# Side-chain substitutions in a minibinder against a Bacillota alpha/beta fold hydrolase

Target hydrolase sequence, possibly only part of the protein: MFKQYVENEQFNLQINRFINDEFENDPVVQQDLETIVPQLKDTESWYKAWFQKAQERELDGQWSISSAYYQAAEFYLNSDDPRDQFVYEKYRTNFYKGYTDFEYESYKVPYENSYLPVVKLITPGATKNLLFFAGFDSYMEEMVKWHIL

Starting minibinder, 92 residues: GASVLVLEDTDDKVNLTFVGIPLKGPYLYLVDEDELTDEDILLILKKAAEQSKNNKGPIVIRVDKNIEEIELTEEERKLGEKLFKKFEKPSH

Structure prediction before any mutation:
């Protein structure tokens, strides 16, 4: 259900994206939001509020919650921000720790001087492949999550 | 929730392969191949890069074992459009 957390329309849209139906009735998340929401004044305070709570949930072993908070923290970081790569990798790492009720393969394909991350969802008896390229303007794990939940 | 995609005409089952790429996306390819190798992924990425230069890219592309583009059915085209609307980052 779409909720009004803050008056800033852009911030409210993103909160609803990252705190979706899975989390909207989670008592840990709802208590965290009481602390996070009042801090959300600009993109820097947005980052700091979400990043701090992501770390706390990660230390508690609440991987799927921590992943959602790291995703929120990363959203307004520019790609050249020195924090971006670290937060993005935390988002991905915690995602796969929290969502374990599916069979997949995860690996890296060498590409130029770097790599392409690959995740395969295995369907027994498959004879064809459906290949999704997730661009830099999307979150690959949102596509993965949509197919496993 | 999670689902298994089955092609309407043949009851075929598919593996789902997700790849993060340094291009503006997303792109969706249906590959008529029972095994998708790293070389296949890189060759299809070249096609995506060419399409990125000319337009937003196709919603669904069907390729054969030689990684050559073949025409989509209307149903495949509609499926790709539905799937990709959900994954774009919001404007603003």
């Amino acid at each position: 259900m779409f909720k009004q957390y803050v008056e800033n329309e852009q911030f409210n849209l993103q909160i609803n994206r990252f705190i979706n139906d899975e989390f909207e009735n989670d008592p840990v998340v709802q208590q965290d939001l009481e602390t996070i929401v009042p801090q959300l004044k600009d993109t820097e305070s947005w980052y700091k509020a979400w990043f701090q709570k992501a770390q706390e949930r990660e230390l508690d072993g609440q991987w799927s919650i921590s992943s959602a908070y790291y995703q929120a923290a990363e959203f307004y970081l520019n790609s050249d921000d020195p924090r971006d790569q670290f937060v993005y990798e935390k988002y991905r790492t915690n995602f796969y720790k929290g969502y374990t009720d599916f069979e997949y393969e995860s690996y890296k394909v060498p590409y130029e001087n770097s790599y392409l991350p690959v995740v395969k969802l295995i369907t027994p008896g498959a004879t064809k492949n459906l290949l999704f390229f997730a661009g830099f303007d999307s979150y690959m794990e949102e596509m993965v999550k949509w197919h496993i939940l | 929730g999670a689902s298994v995609l089955v092609l309407e005409d043949t009851d075929d089952k598919v593996n789902l392969t997700f790849v993060g790429i340094p291009l503006k996306g997303p792109y969706l390819y249906l590959v008529d191949e029972d095994e998708l190798t790293d070389e296949d992924i890189l060759l299809i990425l070249k096609k995506a890069a060419e399409q990125s230069k000319n337009n937003k890219g196709p919603i669904v592309i069907r390729v054969d074992k030689n990684i050559e583009e073949i025409e989509l059915t209307e149903e495949e085209r509609k499926l790709g459009e539905k799937l990709f609307k959900k994954f774009e980052k919001p404007s603003h």

The site centred on two target strands, Leu116 to Leu121 and Lys128 to Ala134. The binder's first strand ran between them, forming backbone hydrogen bonds with both, and its second strand paired with the other edge of the latter. The binder's first helix covered target Val109, Tyr111 and Phe133, while its second met target Met143 and Trp146.

All structures and changes in binding were computed, and none was checked by measurement. Each mutant was made from, and compared with, the best design so far, called the reference.

## The paired strands

The first mutant changed binder Thr17 to Trp, and the prediction was no difference in binding. This first-strand position kept its backbone pairing, while the indole reached target Tyr107 and Val118 and hydrogen-bonded to Asn129. Binder residues 24 to 26 lost contacts, which may have offset those gains. Thr17 was retained.

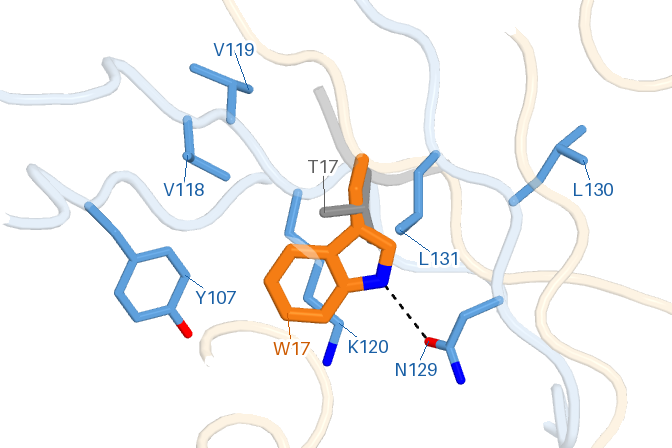
Binder Thr17 to Trp, with the old side chain in gray, the new one in orange, and target residues including Tyr107, Val118 and Asn129 in blue. Throughout, dashed lines are the polar contacts of just the one model drawn; the text counts only contacts that most of the models share.

A mutant combining binder Pro26 to Gly, Tyr29 to Phe and Pro90 to Leu was predicted to be the stronger binder. In the second helix, Pro90 had only grazed the target, whereas Leu90 lay against target Glu142 and Met143. In the second strand, Gly26 gave up proline's contact with target Met143, and Phe29 kept its packing with target Phe133 but not Leu131. Binder Gly25 gained a backbone hydrogen bond to target Gly135. Added nonpolar packing or a freer backbone may have helped, but no substitution was tested alone. All three entered the new reference.

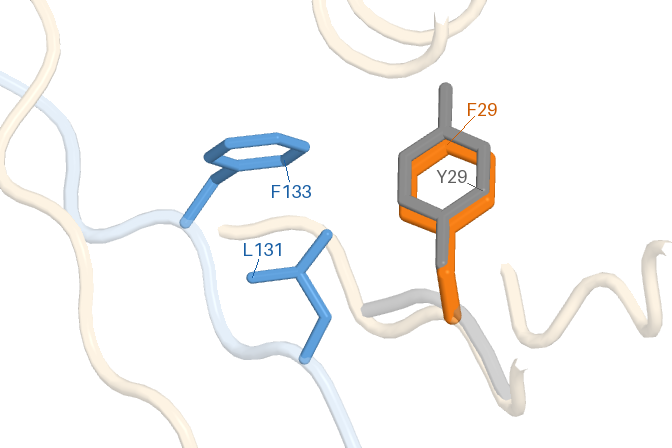
Binder Tyr29 to Phe, with target Leu131 and Phe133.

The binder bearing Tyr27 to Phe performed like the reference in the prediction. Either ring rested on target Phe133, with the second strand's backbone pairing intact, suggesting that the hydroxyl contributed little. Tyr27 stayed.

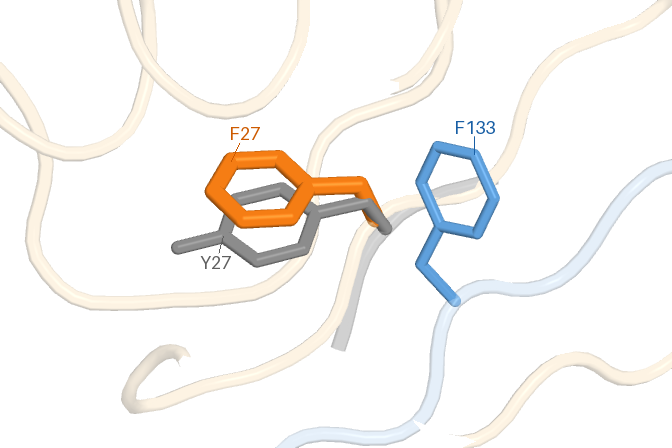
Binder Tyr27 to Phe, with target Phe133.

## The loops and helices around the sheet

With binder Lys24 changed to Asn, predicted affinity came out even with the reference. In the loop linking the first two strands, lysine had lain against target Phe136 and Asp137, while the shorter asparagine only brushed Phe136. The lysine contacts were perhaps dispensable, or balanced by new ones elsewhere, including those to target Lys120. The substitution was not kept.

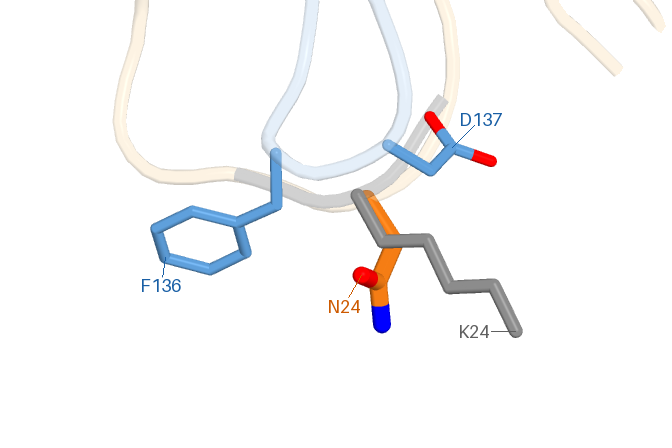
Binder Lys24 to Asn, with target Phe136 and Asp137.

When the binder carried Leu16 to Arg, Glu33 to Arg and Ala48 to Ile, its predicted affinity fell sharply. No reliable bound arrangement emerged, so only the old contacts offered clues. Leu16, in the first strand, had nestled among target Leu121, Leu130 and His147, a largely nonpolar setting probably ill suited to arginine. Loop residue Glu33 had bonded to target Asn129 through its backbone, and Ala48, in the first helix, had abutted target Phe133. Any of the three substitutions could have contributed, and all were discarded.

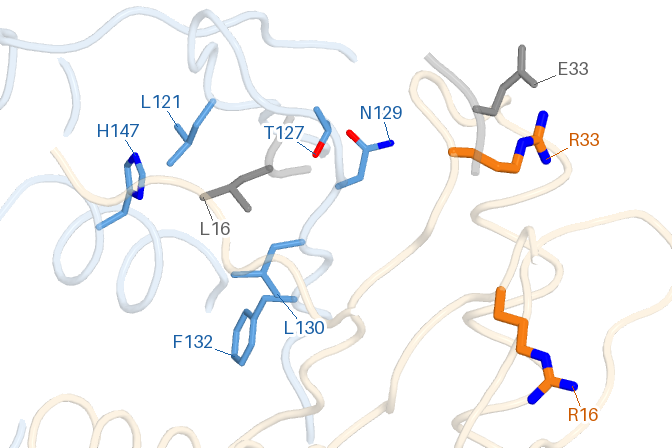
Binder Glu33 to Arg and Leu16 to Arg, with target residues including Leu121, Asn129, Leu130 and His147.

With Gly25 to Ser, Lys86 to Tyr and Ser91 to Tyr, the binder was predicted to grip the target less well. Tyr86, in the second helix, added a hydrogen bond to target Trp146, and nearby Tyr91 settled against target Ser138. Ser25, however, lacked glycine's backbone hydrogen bonds to target Gly135 and Asp137, and binder Ile21 lost its bond to target Phe136. The loop may have needed a conformation that glycine adopts more easily, although this was not isolated. The reference stood.

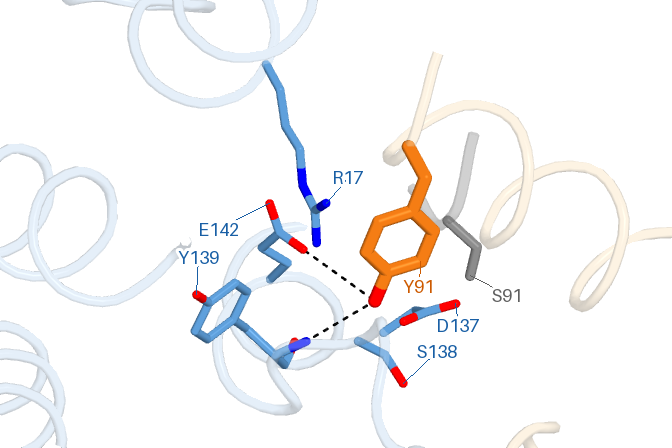
Binder Ser91 to Tyr, with target residues including Asp137, Ser138 and Tyr139.

For binder Thr17 to Lys, Tyr27 to Leu and Ala48 to Phe, the prediction was far worse binding. The mutant could not be placed on the target with confidence and was dropped. Thr17 had touched target Leu131, while Tyr27 and Ala48 had both met target Phe133. A charge within the sheet or crowding around that ring was a plausible cause.

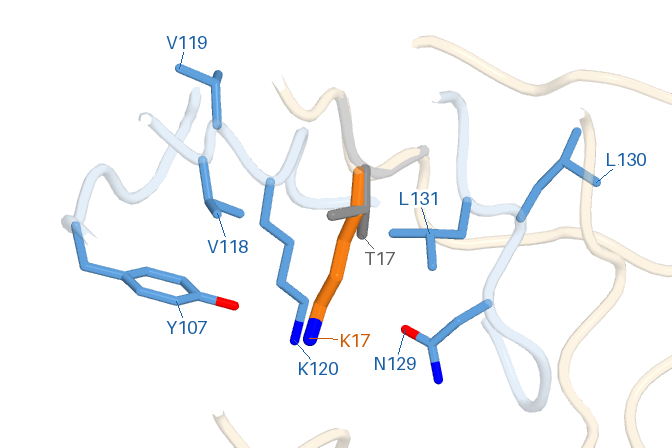
Binder Thr17 to Lys, with target residues including Lys120, Asn129 and Leu131.

The mutant built with binder Pro22 to Ile, Phe29 to Trp and Leu90 to Glu was predicted to be much the weaker binder. Loop position 22 shifted from target Tyr111 to Phe136, and binder Ile21 and Lys24 lost contacts with that target loop. Trp29 made the same contacts as phenylalanine. Glu90 still touched target Met143 but no longer Glu142, possibly through charge repulsion. These effects could not be separated, and none of the substitutions was kept.

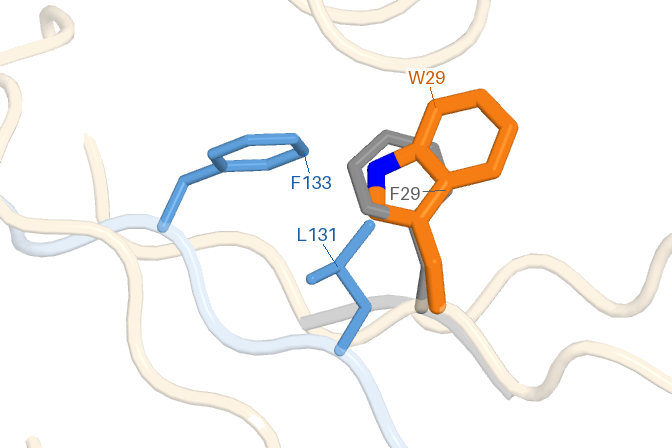
Binder Phe29 to Trp, with target Leu131 and Phe133.

## The first strand and neighbouring loops

The binder bearing Asn15 to Tyr underperformed the reference in predicted binding. The ring spread from the first strand across target Lys120, Thr123, Ala126 and Asn129, but the amide's hydrogen bond to the Thr123 backbone disappeared, as did the bond from binder Ile21 to target Phe136. Broader packing apparently did not compensate, and Asn15 remained.

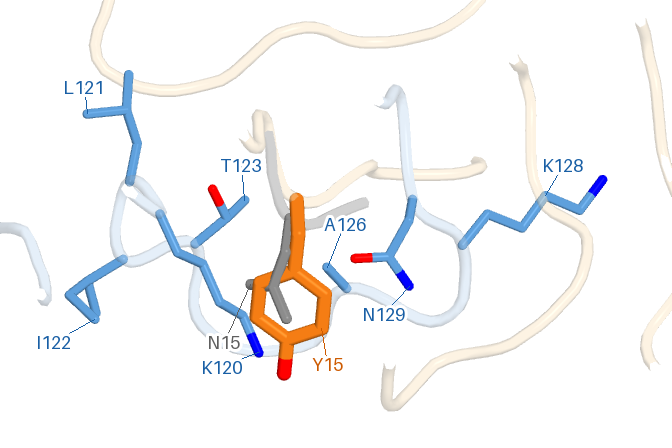
Binder Asn15 to Tyr, with target residues including Lys120, Thr123, Ala126 and Asn129.

The computed affinity of the binder's Ile21 to Met mutant came out behind the reference. Methionine kept this loop position's backbone bonds and its contact with target Phe133, and also reached target Ala134 and Gly135. Binder Ala48 lost touch with target Phe133, but the contacts did not clearly explain the decline. Ile21 was retained.

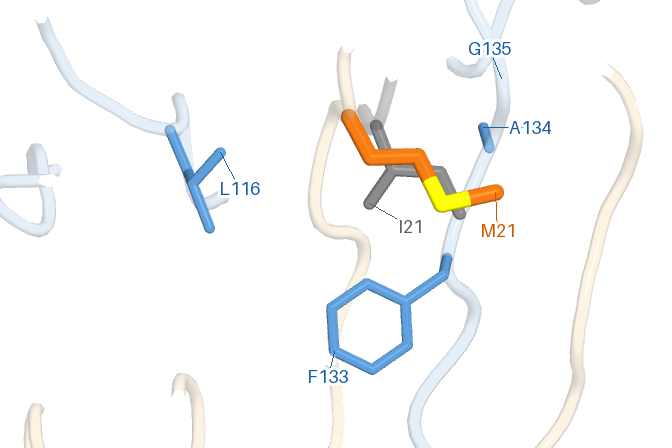
Binder Ile21 to Met, with target Leu116, Phe133, Ala134 and Gly135.

When the binder carried Asn15 to Gln, its predicted affinity rose. Glutamine preserved the hydrogen bond to the backbone of target Thr123 and, being one methylene longer, also packed against target Lys120 and Thr123. Nearby contacts shifted, with binder Asp12 gaining a hydrogen bond to target Thr127 and binder Val14 losing one to target Thr123. Unlike tyrosine, glutamine added packing without sacrificing the amide, which probably explained the gain. This mutant became the reference.

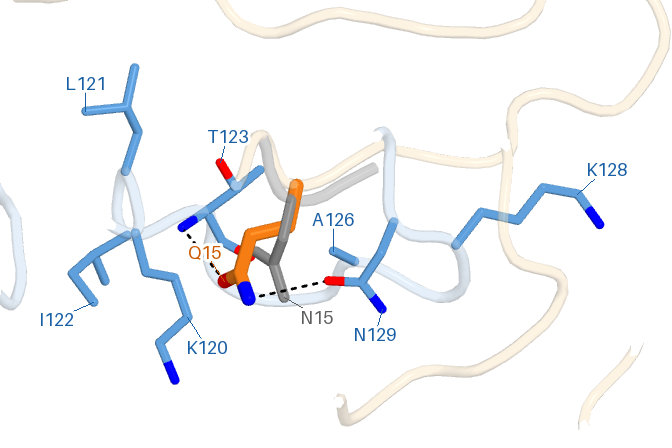
Binder Asn15 to Gln, with target residues including Lys120 and Thr123.

With Thr17 to Trp, now made in the new reference, the binder was predicted to hold the target far more weakly. The indole made the same contacts as before, but backbone pairing between binder Ile21 and target Ala134 was lost, along with the bond from binder Asp12 to target Thr127. Binder Trp17 and Gln15 both touched target Lys120 and Asn129 and may have competed for room. That could explain why tryptophan had been neutral beside Asn15, although the backgrounds also differed at positions 26, 29 and 90. Thr17 stayed.

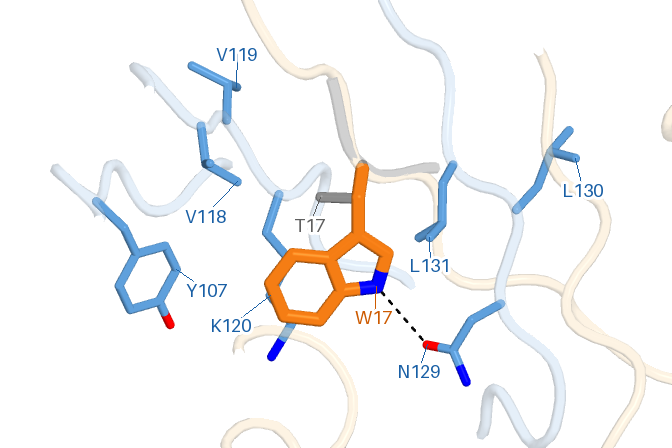
Binder Thr17 to Trp, with target residues including Tyr107, Lys120 and Asn129.

For binder Phe18 to Ala, the computed verdict was weaker binding. The ring had reached from the first strand to target Leu121, Phe132, Met140, Met143 and Val144. Alanine kept the backbone bond to target Val119 but, within that cluster, touched only Met140, probably leaving a hydrophobic pocket underfilled. Phe18 was kept.

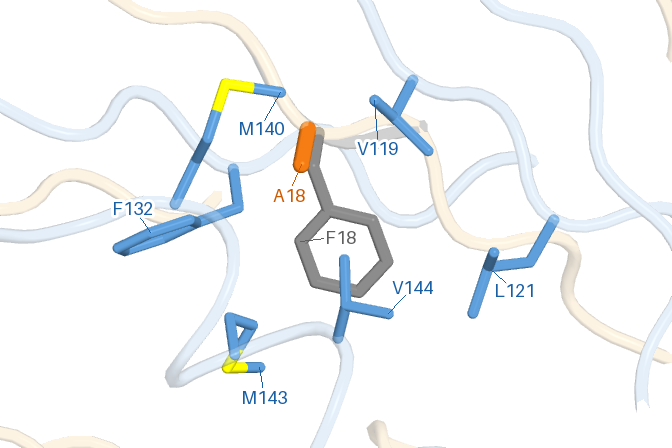
Binder Phe18 to Ala, with target Val119, Leu121, Phe132, Met140, Met143 and Val144.

The mutant with binder Leu16 changed to Ser was predicted to be the weaker binder and was set aside. Serine gained a hydrogen bond to target His147 and a contact with Phe132 but lost leucine's packing against target Leu130. A small polar group seemed a poor replacement in this nonpolar patch, consistent with the earlier mutant containing Arg16.

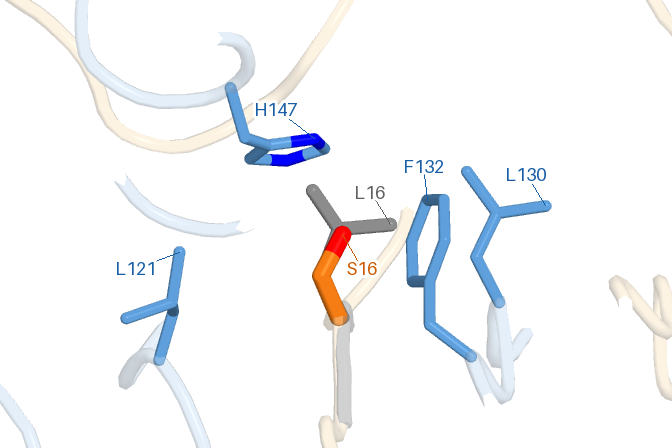
Binder Leu16 to Ser, with target Leu121, Leu130, Phe132 and His147.

The binder bearing Asp12 to Ser, Gln15 to Asn and Glu33 to Ser fell short of the reference in predicted binding. Loop position 12 lost its salt bridge to target Lys128 and its hydrogen bond to Thr127. Asn15 still bonded to target Thr123 but no longer packed against it, while Ser33 added backbone pairing with target Asn129. The reversal at position 15 undid an earlier gain, so the cost of losing the salt bridge remained uncertain. The reference was unchanged.

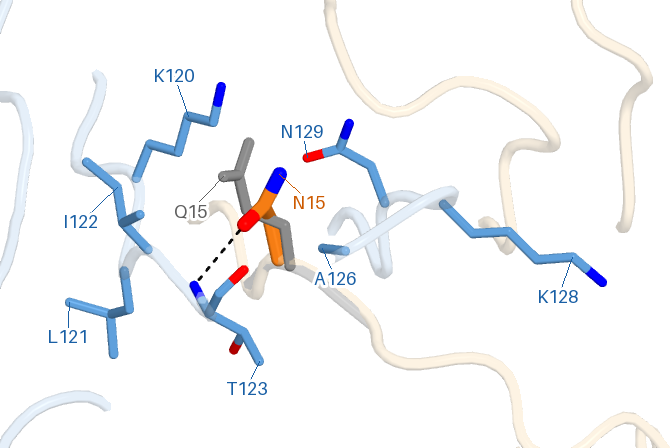
Binder Gln15 to Asn, with target residues including Lys120 and Thr123.

## The whole interface

The best design carried Asn15 to Gln, Pro26 to Gly, Tyr29 to Phe and Pro90 to Leu. It was predicted to bind far better than the start, with a confidently modelled interface.

Final sequence: GASVLVLEDTDDKVQLTFVGIPLKGGYLFLVDEDELTDEDILLILKKAAEQSKNNKGPIVIRVDKNIEEIELTEEERKLGEKLFKKFEKLSH

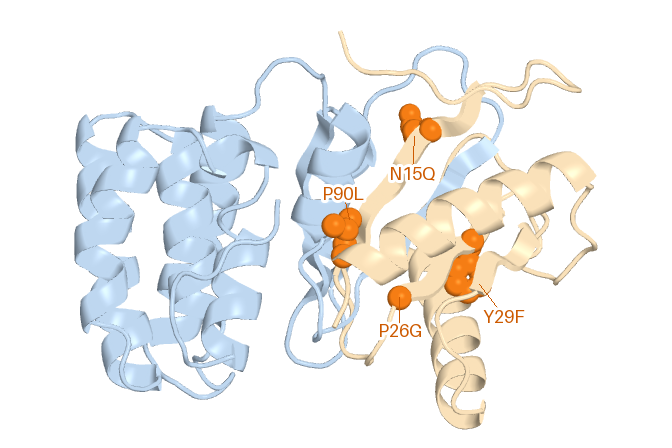
The final complex, with the target in pale blue, the binder in pale orange and the side chains that differ from the start as orange spheres.

The predictions favored a binder whose strands paired with the target's and carried well-fitted side chains. Single substitutions supported an amide at binder position 15, preferably Gln, to bond with target Thr123, and large nonpolar residues at 16 and 18 for the patch around target Leu121. They also favored compact Thr at 17 and branched Ile over Met at 21. Binder position 24 tolerated Asn, and 27 accepted Phe.

Less directly, the combined mutants favored binder Gly26, Phe29 and Leu90 as a set, and retention of Asp12, Pro22, Gly25 and the small Ala48. The predictions argued against polar or charged residues at binder position 16, shrinking 18, and bulky rings at 15 or, in the final background, at 17, even where those rings touched more of the target.